Designing a minibinder against a Nostocales helix-turn-helix transcriptional regulator

The target is a helix-turn-helix transcriptional regulator from Nostocales, or possibly one domain of it.

Target sequence: MANHQQILIDAVNKAIEGGMTAKQIAAAAGIDNSVLSRFVNGKQDIKAGDYFSILNVLPDDCRVAALTRLGVGEISVTQLVQSASPKEKAEILQAMAAWVLQPGAIPVGNTDTASMQVAV

Starting binder sequence: SMIAVQIRFNKGLRDGVAAANAKRPDESNTAFVGHLSGQIRFLEEIRRTGDPAERERLKYEMVREAERIANQ

Predicted structure:
Amino acid sequence: MANHQQILIDAVNKAIEGGMTAKQIAAAAGIDNSVLSRFVNGKQDIKAGDYFSILNVLPDDCRVAALTRLGVGEISVTQLVQSASPKEKAEILQAMAAWVLQPGAIPVGNTDTASMQVAV
Amino acid sequence: SMIAVQIRFNKGLRDGVAAANAKRPDESNTAFVGHLSGQIRFLEEIRRTGDPAERERLKYEMVREAERIANQ
């Protein structure tokens, strides 16, 4: 199994430990729930487009942890991207651009009404 | 910060794909390196911009540029 795959598996597991479900991640990333399940269990690799789509929908702390590990010399993600189709390369660029729009993923309990008075 | 991590990752990816492209040139990888370089420039400008409204405008402009590229 390529090292980049395990880095993403770890990030997905971290997101699940933090309160997301695998179903939520798959739906947000636009991938089949069974594909994500087999990937997380190490039974199937995923293609470049799906890899970056999953990164795009993870909470910021999970994505940052993955990107930090990839940035310290994980060459297999470079090989994944360089061999991707032109369509997938465009999808990867769109996913990467969208990362700057991701708000912090904090579960909102809405129990802070005392501090919300008439403020916005 | 997330922007700094993203810049580091994007630069590493750009450099890796460019190195592979130097050995075996490929038009889609040449275009990818160019577009990724453009995103790195957006991210660096976003990082150095202090005005929150301008930072948001730059973020959406970068996303819109990626969509424009995907549709050509």

Every structure here is computed, and every outcome comes from comparing predicted interfaces rather than from measurement.

Step 1. The binder mutation A66G is predicted to leave affinity about unchanged. A66, in helix 3, rests against the target's Q94. Glycine removes its methyl group and only grazes target Q94 and A97, while the binder's V63 loses contact with target A97. These small contacts seem to contribute little. The starting design remains the template, meaning the best design so far, on which each new mutation is made.

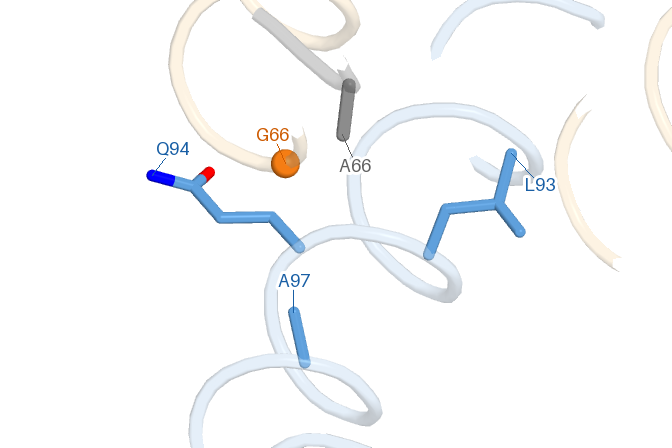
A66G beside target L93, Q94 and A97, with the old side chain in gray, the new one in orange and the target's residues in blue. Throughout, dashed lines are the polar contacts of just the one model drawn; the description keeps to bonds found in a majority of the models.

Step 2. With M2F in place, the modelled binder engages the target about as well as the template does. Methionine at the start of helix 1 lies against the target's V64, and phenylalanine does the same. Either nonpolar side chain suits a valine neighbour, and the ring finds no additional partner. The template keeps M2.

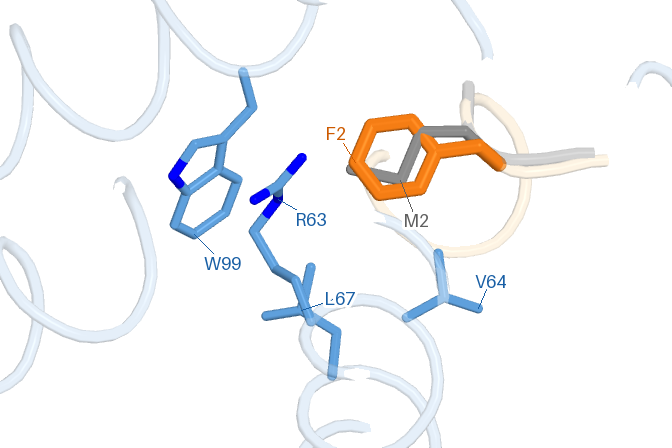
M2F with target R63, V64, L67 and W99.

Step 3. Predicted affinity after F9W stands below that of the template. F9, in helix 1, sits in a hydrophobic pocket formed by the target's F52, L67, L70, M96 and W99. Tryptophan keeps these partners and also reaches target V77. Elsewhere, binder S28 gains packing against target K89, but binder V5 loses target L67. The larger ring may crowd the pocket and shift the helix, so extra contacts need not mean a better fit. F9 stays.

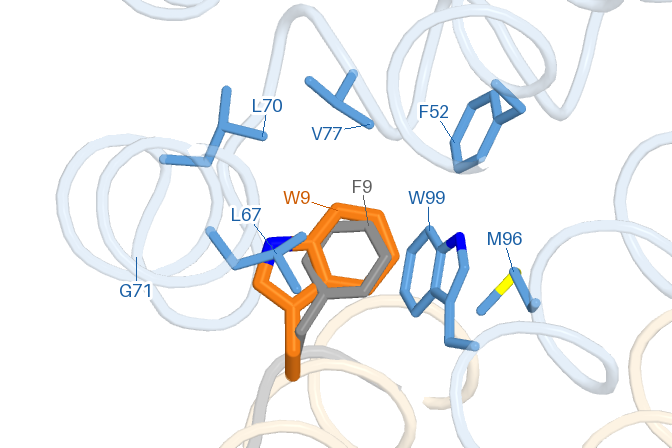
F9W among target F52, L67, L70, V77, M96 and W99.

Step 4. For F9N, the computed verdict is that binding is destabilized. Asparagine hydrogen-bonds to the backbone of target L67 and G71 and still touches L67, but gives up the ring's contacts with target F52, L70, M96 and W99. Binder S28 again gains packing against target K89, while binder K59 loses target L101. The polar bonds apparently cannot repay the lost nonpolar burial. Together with step 3, this suggests that the pocket selects for both size and hydrophobicity, and F9 is retained.

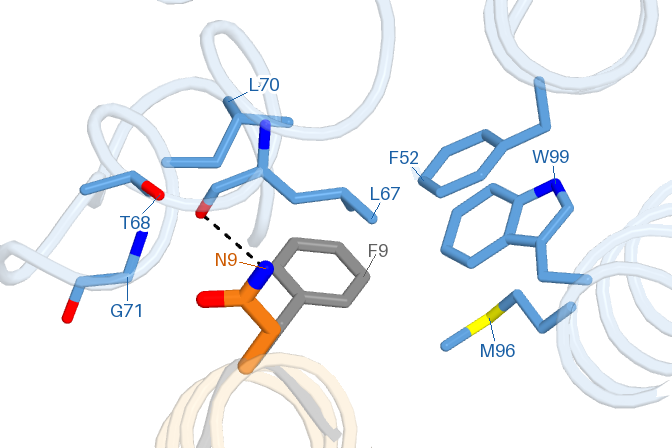
F9N among target F52, L67, L70, G71, M96 and W99.

Step 5. Swapping in L13A is expected to leave the design a weaker binder. L13, one turn along helix 1 from F9, bridges the target's V81 and M96, whereas alanine makes no lasting contact. Binder F9 and L36 pick up target V77 and M96 respectively, and binder S28 loses target P86. The likely cost is a gap in the hydrophobic packing that these adjustments do not fill. The template keeps its leucine.

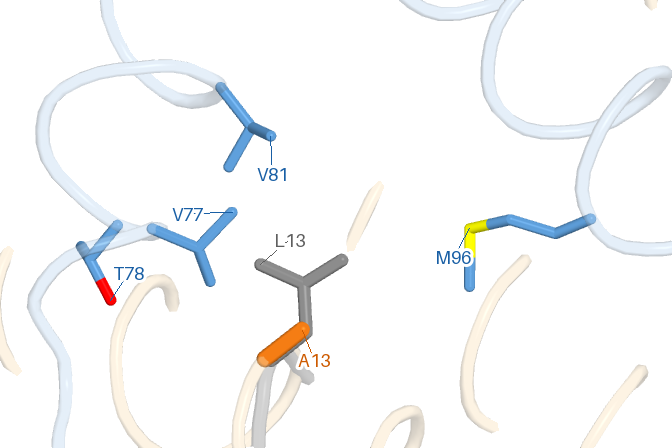
L13A facing target V77, T78, V81 and M96.

Step 6. The Y60F variant is little different from the template in predicted binding. In helix 3, either ring leans on the target's L101, although the neighbouring binder K59 loses its own contact with that leucine. Phenylalanine is tyrosine without the hydroxyl, so that group appears unnecessary here. Y60 stays.

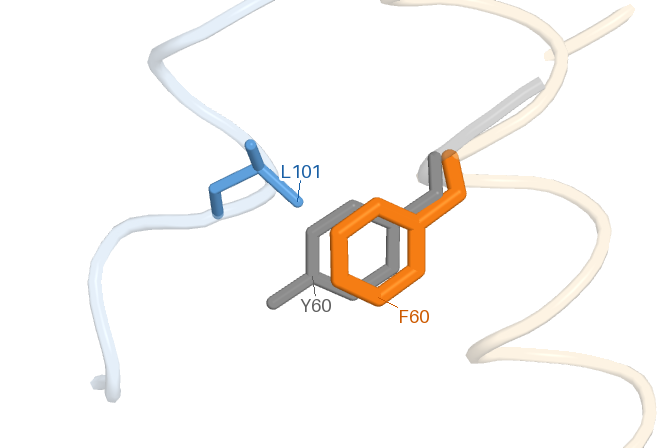
Y60F next to target L101.

Step 7. Q39F registers as making little difference to computed affinity. Q39, in helix 2, hydrogen-bonds to the backbone of target L93 and touches target A97. Phenylalanine cannot make that bond but lies against both residues. The bond from binder Q6 to the backbone of target M96 also disappears. Added nonpolar contact may roughly offset the polar losses, and the mutation is not kept.

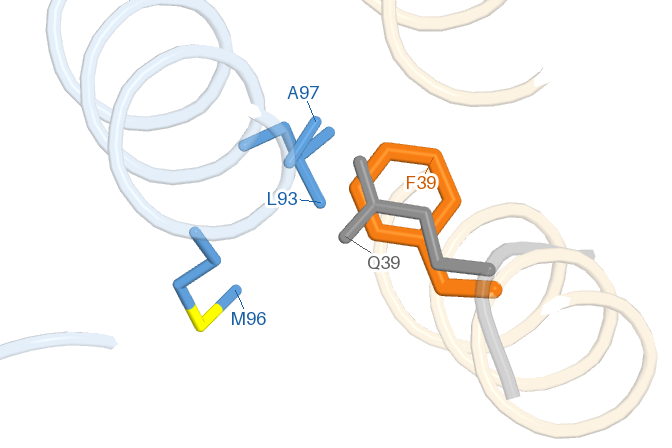
Q39F with target L93, M96 and A97.

Step 8. With A66I in place, the target is predicted to be held about as well as by the template. Where alanine meets only target Q94, isoleucine extends to target L93 and A97 too, and binder Q39 gains a hydrogen bond to the backbone of that alanine. Since neither glycine nor isoleucine shifts the outcome, binder position 66 seems tolerant of size. It remains alanine.

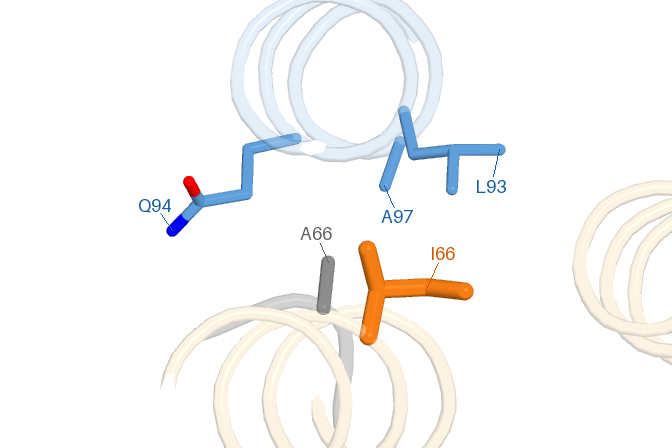
A66I beside target L93, Q94 and A97.

Step 9. Modelled affinity after A53K stands level with that of the template. Neither alanine nor lysine at this helix 3 position makes a persistent contact with the target. The added positive charge presumably has no partner across the interface, and the template is unchanged.

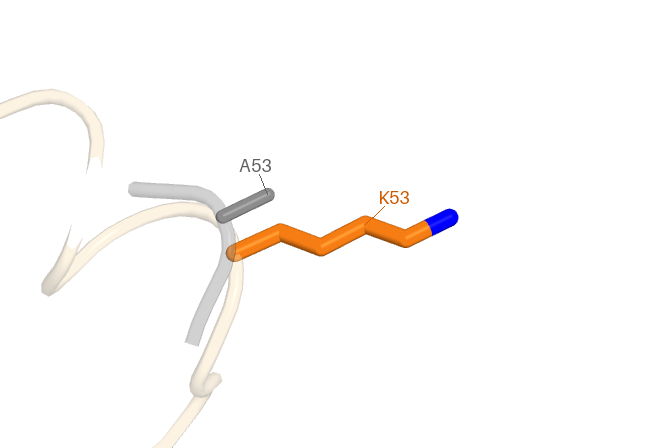
A53K, with no target residue near enough to be drawn.

Step 10. A20D is computed to be neutral for binding. A20, in helix 1, only brushes the target's Q82, and the longer aspartate makes fuller contact with it. A carboxylate is a reasonable neighbour for a glutamine, but no hydrogen bond appears, and proximity alone seems to add little. A20 is retained.

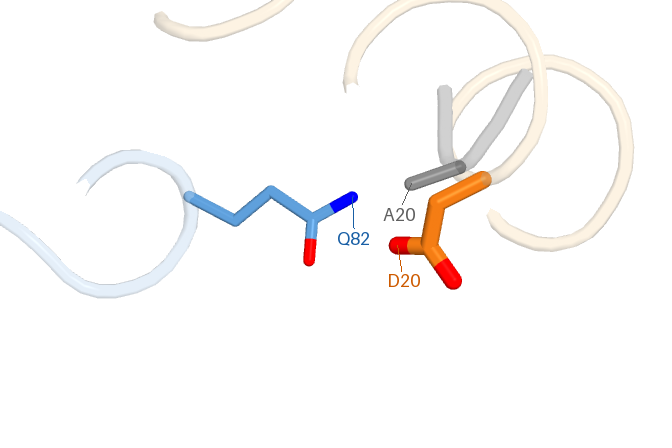
A20D next to target Q82.

Step 11. Swapping in V63Y is predicted to give an about equally good binder. V63, in helix 3, touches target A97 and L101. Tyrosine keeps both, extends to target Q94 and A98, and hydrogen-bonds to Q94. Binder I3 also gains target V100, but binder K59 and A70 lose target L101 and Q94 respectively. The large ring may mostly redistribute contact along the helix, and it is not carried forward.

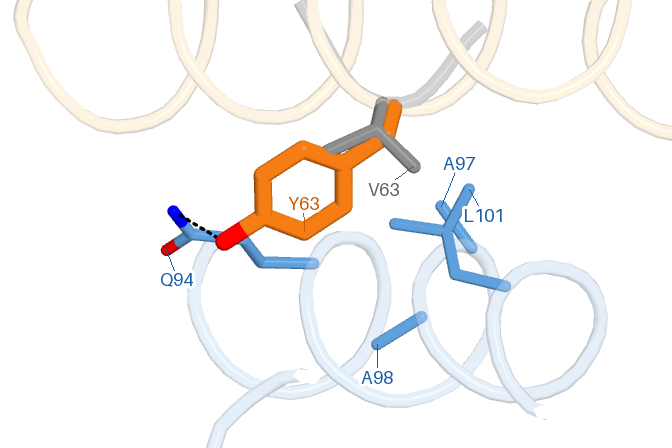
V63Y with target Q94, A97, A98 and L101.

Step 12. The H35I variant roughly matches the template in modelled binding. Histidine in helix 2 rests on the target's L93, and so does isoleucine. An aliphatic side chain is a natural partner for leucine, but here it reaches nothing new, which may be why it brings no benefit. H35 stays.

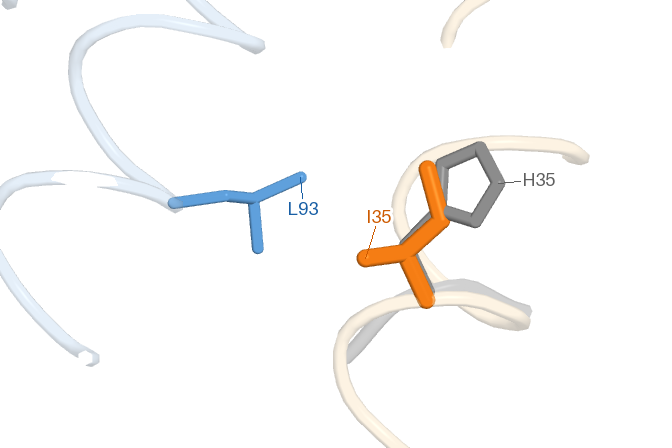
H35I beside target L93.

Step 13. L43K brings a large predicted loss of affinity. L43, in helix 2, makes only glancing contact with the target's V100, yet with lysine there the binder can no longer be placed reliably on the target. So slight a contact does not explain the result. One possibility is that leucine helps hold the binder's own helices together, where a buried charge would be costly. The mutation is discarded.

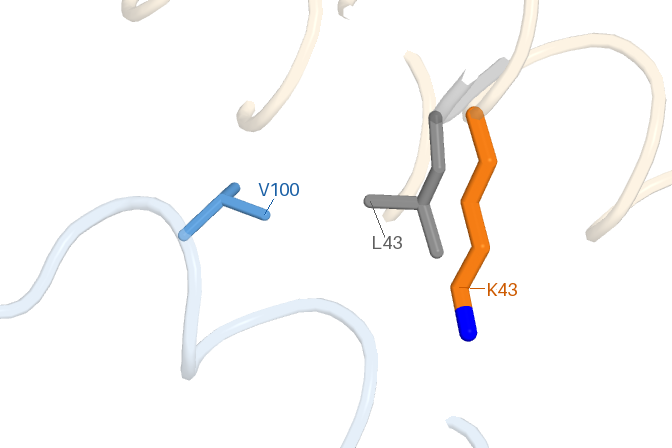
L43K laid onto the template's pose, near target V100.

Step 14. With F32G in place, the target is engaged about as well as by the template in the prediction. F32, in helix 2, nestles among target V81, K89, I92 and L93, and glycine retains none of these contacts. Binder S28 gains packing against target K89, and binder L36 against target M96. These may compensate in part, but the contacts do not really explain why losing a whole ring costs so little. The template keeps F32.

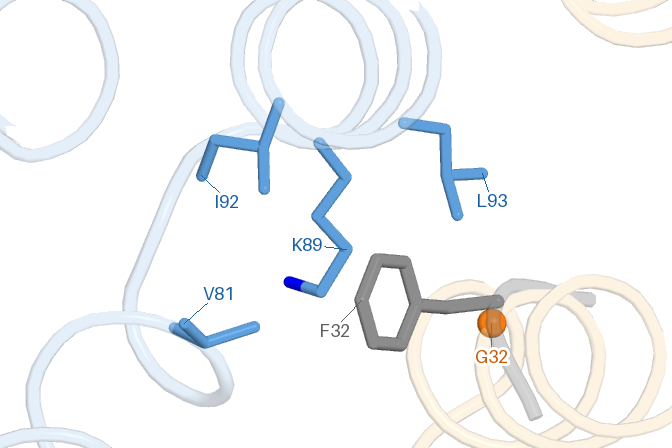
F32G among target V81, K89, I92 and L93.

Step 15. Expected affinity after L43P stands far below that of the template. The leucine's light touch on target V100 again gives way to a complex too uncertain to read. Proline lacks the backbone hydrogen that a helix needs and may distort helix 2. That lysine and proline both fare so badly suggests that L43 supports the binder's shape, and it is retained.

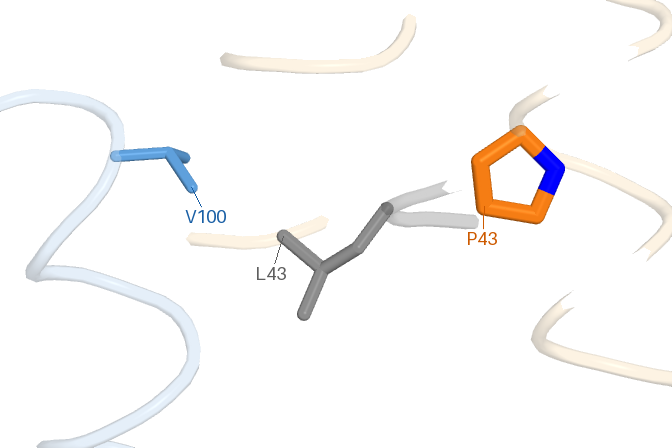
L43P laid onto the template's pose, with target V100.

Step 16. The predicted verdict on N10R is neutral for binding. N10, in helix 1, lies against the target's M96. Arginine keeps that contact and adds a hydrogen bond to the methionine's backbone, while binder Q6 loses its bond to the same backbone. This looks like one donor replacing another, and N10 stays.

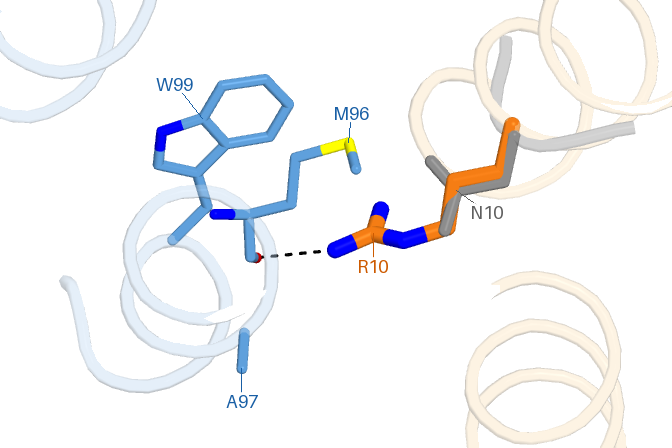
N10R with target M96, A97 and W99.

Step 17. Swapping in Q6Y is predicted to make the design a stronger binder. Q6, in helix 1, hydrogen-bonds to the backbone of target M96 and touches target W99. Tyrosine trades that bond for one to target R63 and settles against target L67, W99 and V100, while binder Q39 gains packing against target L93. The gain plausibly comes from a ring that extends the hydrophobic cluster around binder F9 while offering a hydroxyl to the arginine. The Q6Y variant becomes the template.

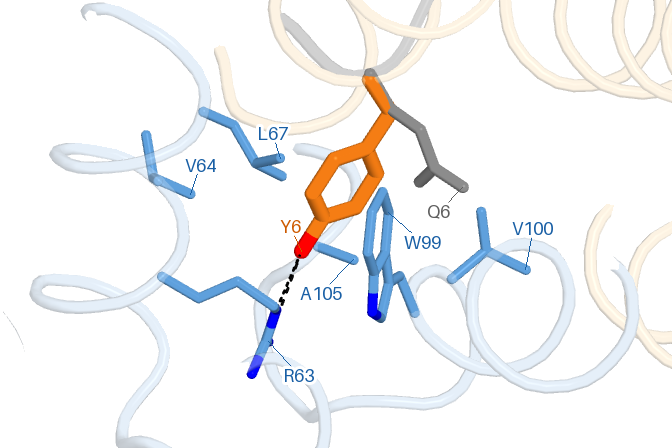
Q6Y, with the old binder laid onto the new pose, among target R63, V64, L67, W99 and V100.

Step 18. The T49S variant is a stronger predicted binder than the template carrying Q6Y. Position 49 lies in a binder loop, where neither threonine nor serine keeps contact with the target. The only interface change is that binder Q39 loses its recent packing against target L93, so the contacts do not explain the gain. Removing threonine's methyl group might let the loop settle differently. T49S joins Q6Y in the template.

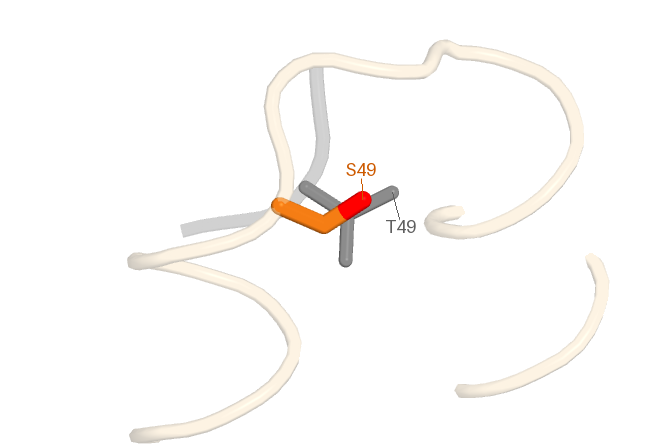
T49S, with no target residue close enough to be shown.

Step 19. R8V is flagged as a large loss of computed affinity. R8, in helix 1, only skims the target's G71 and V72, but the valine variant yields no trustworthy arrangement of the complex. Those faint contacts do not account for so large an effect. Valine removes a charge and is less suited to a helix, either of which could disturb how helix 1 is presented. The template keeps R8.

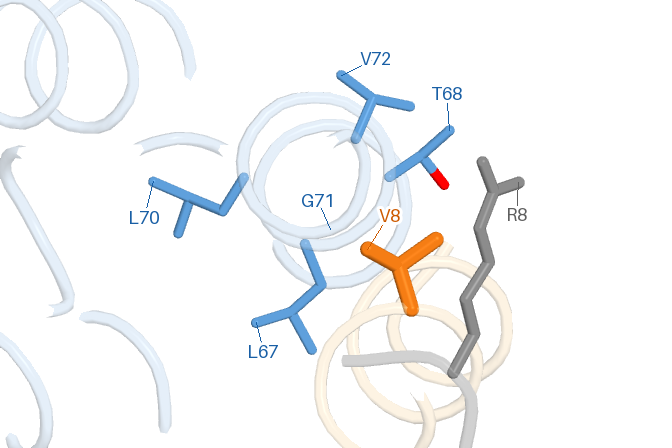
R8V laid onto the template's pose, near target L67, T68, L70, G71 and V72.

The best design overall carries Q6Y and T49S. It is predicted to bind far better than the starting design, and its interface is modelled with confidence.

Final binder sequence: SMIAVYIRFNKGLRDGVAAANAKRPDESNTAFVGHLSGQIRFLEEIRRSGDPAERERLKYEMVREAERIANQ

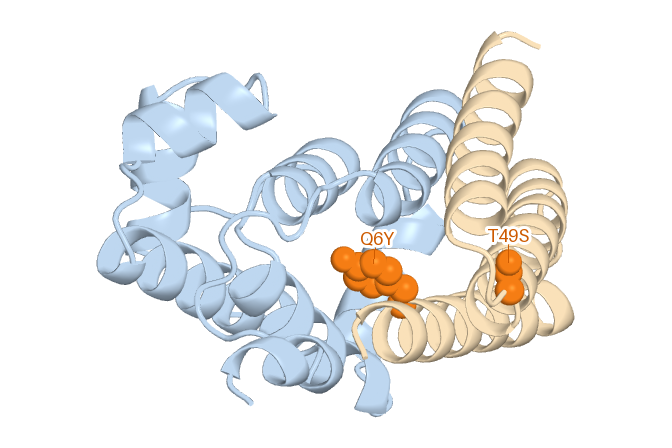
The whole final complex, with the target in pale blue, the binder in pale orange and the side chains changed by Q6Y and T49S as orange spheres.

Against this target, the predictions favor a binder whose helix 1 fits closely into the hydrophobic surface around target L67, M96 and W99. Binder position 6 does better with tyrosine, which combines ring packing with a hydrogen bond to target R63. Position 9 prefers phenylalanine to both the bulkier tryptophan and the polar asparagine. Position 13 appears to need a nonpolar side chain long enough to reach target V81 and M96, as leucine does. Away from the interface, serine is favored over threonine at loop position 49.

Binder helices 2 and 3 cover the target from V81 to L101 and appear more forgiving. The single mutations tried at binder positions 32, 35, 39, 60, 63 and 66 leave predicted binding about level, even when they add contacts. The changes to avoid, according to the predictions, are enlarging binder F9 or making it small and polar, trimming L13 to alanine, putting lysine or proline at position 43, and replacing R8 with valine. Positions 8 and 43 hardly meet the target, yet they show the largest predicted losses, so the models favor keeping their arginine and leucine.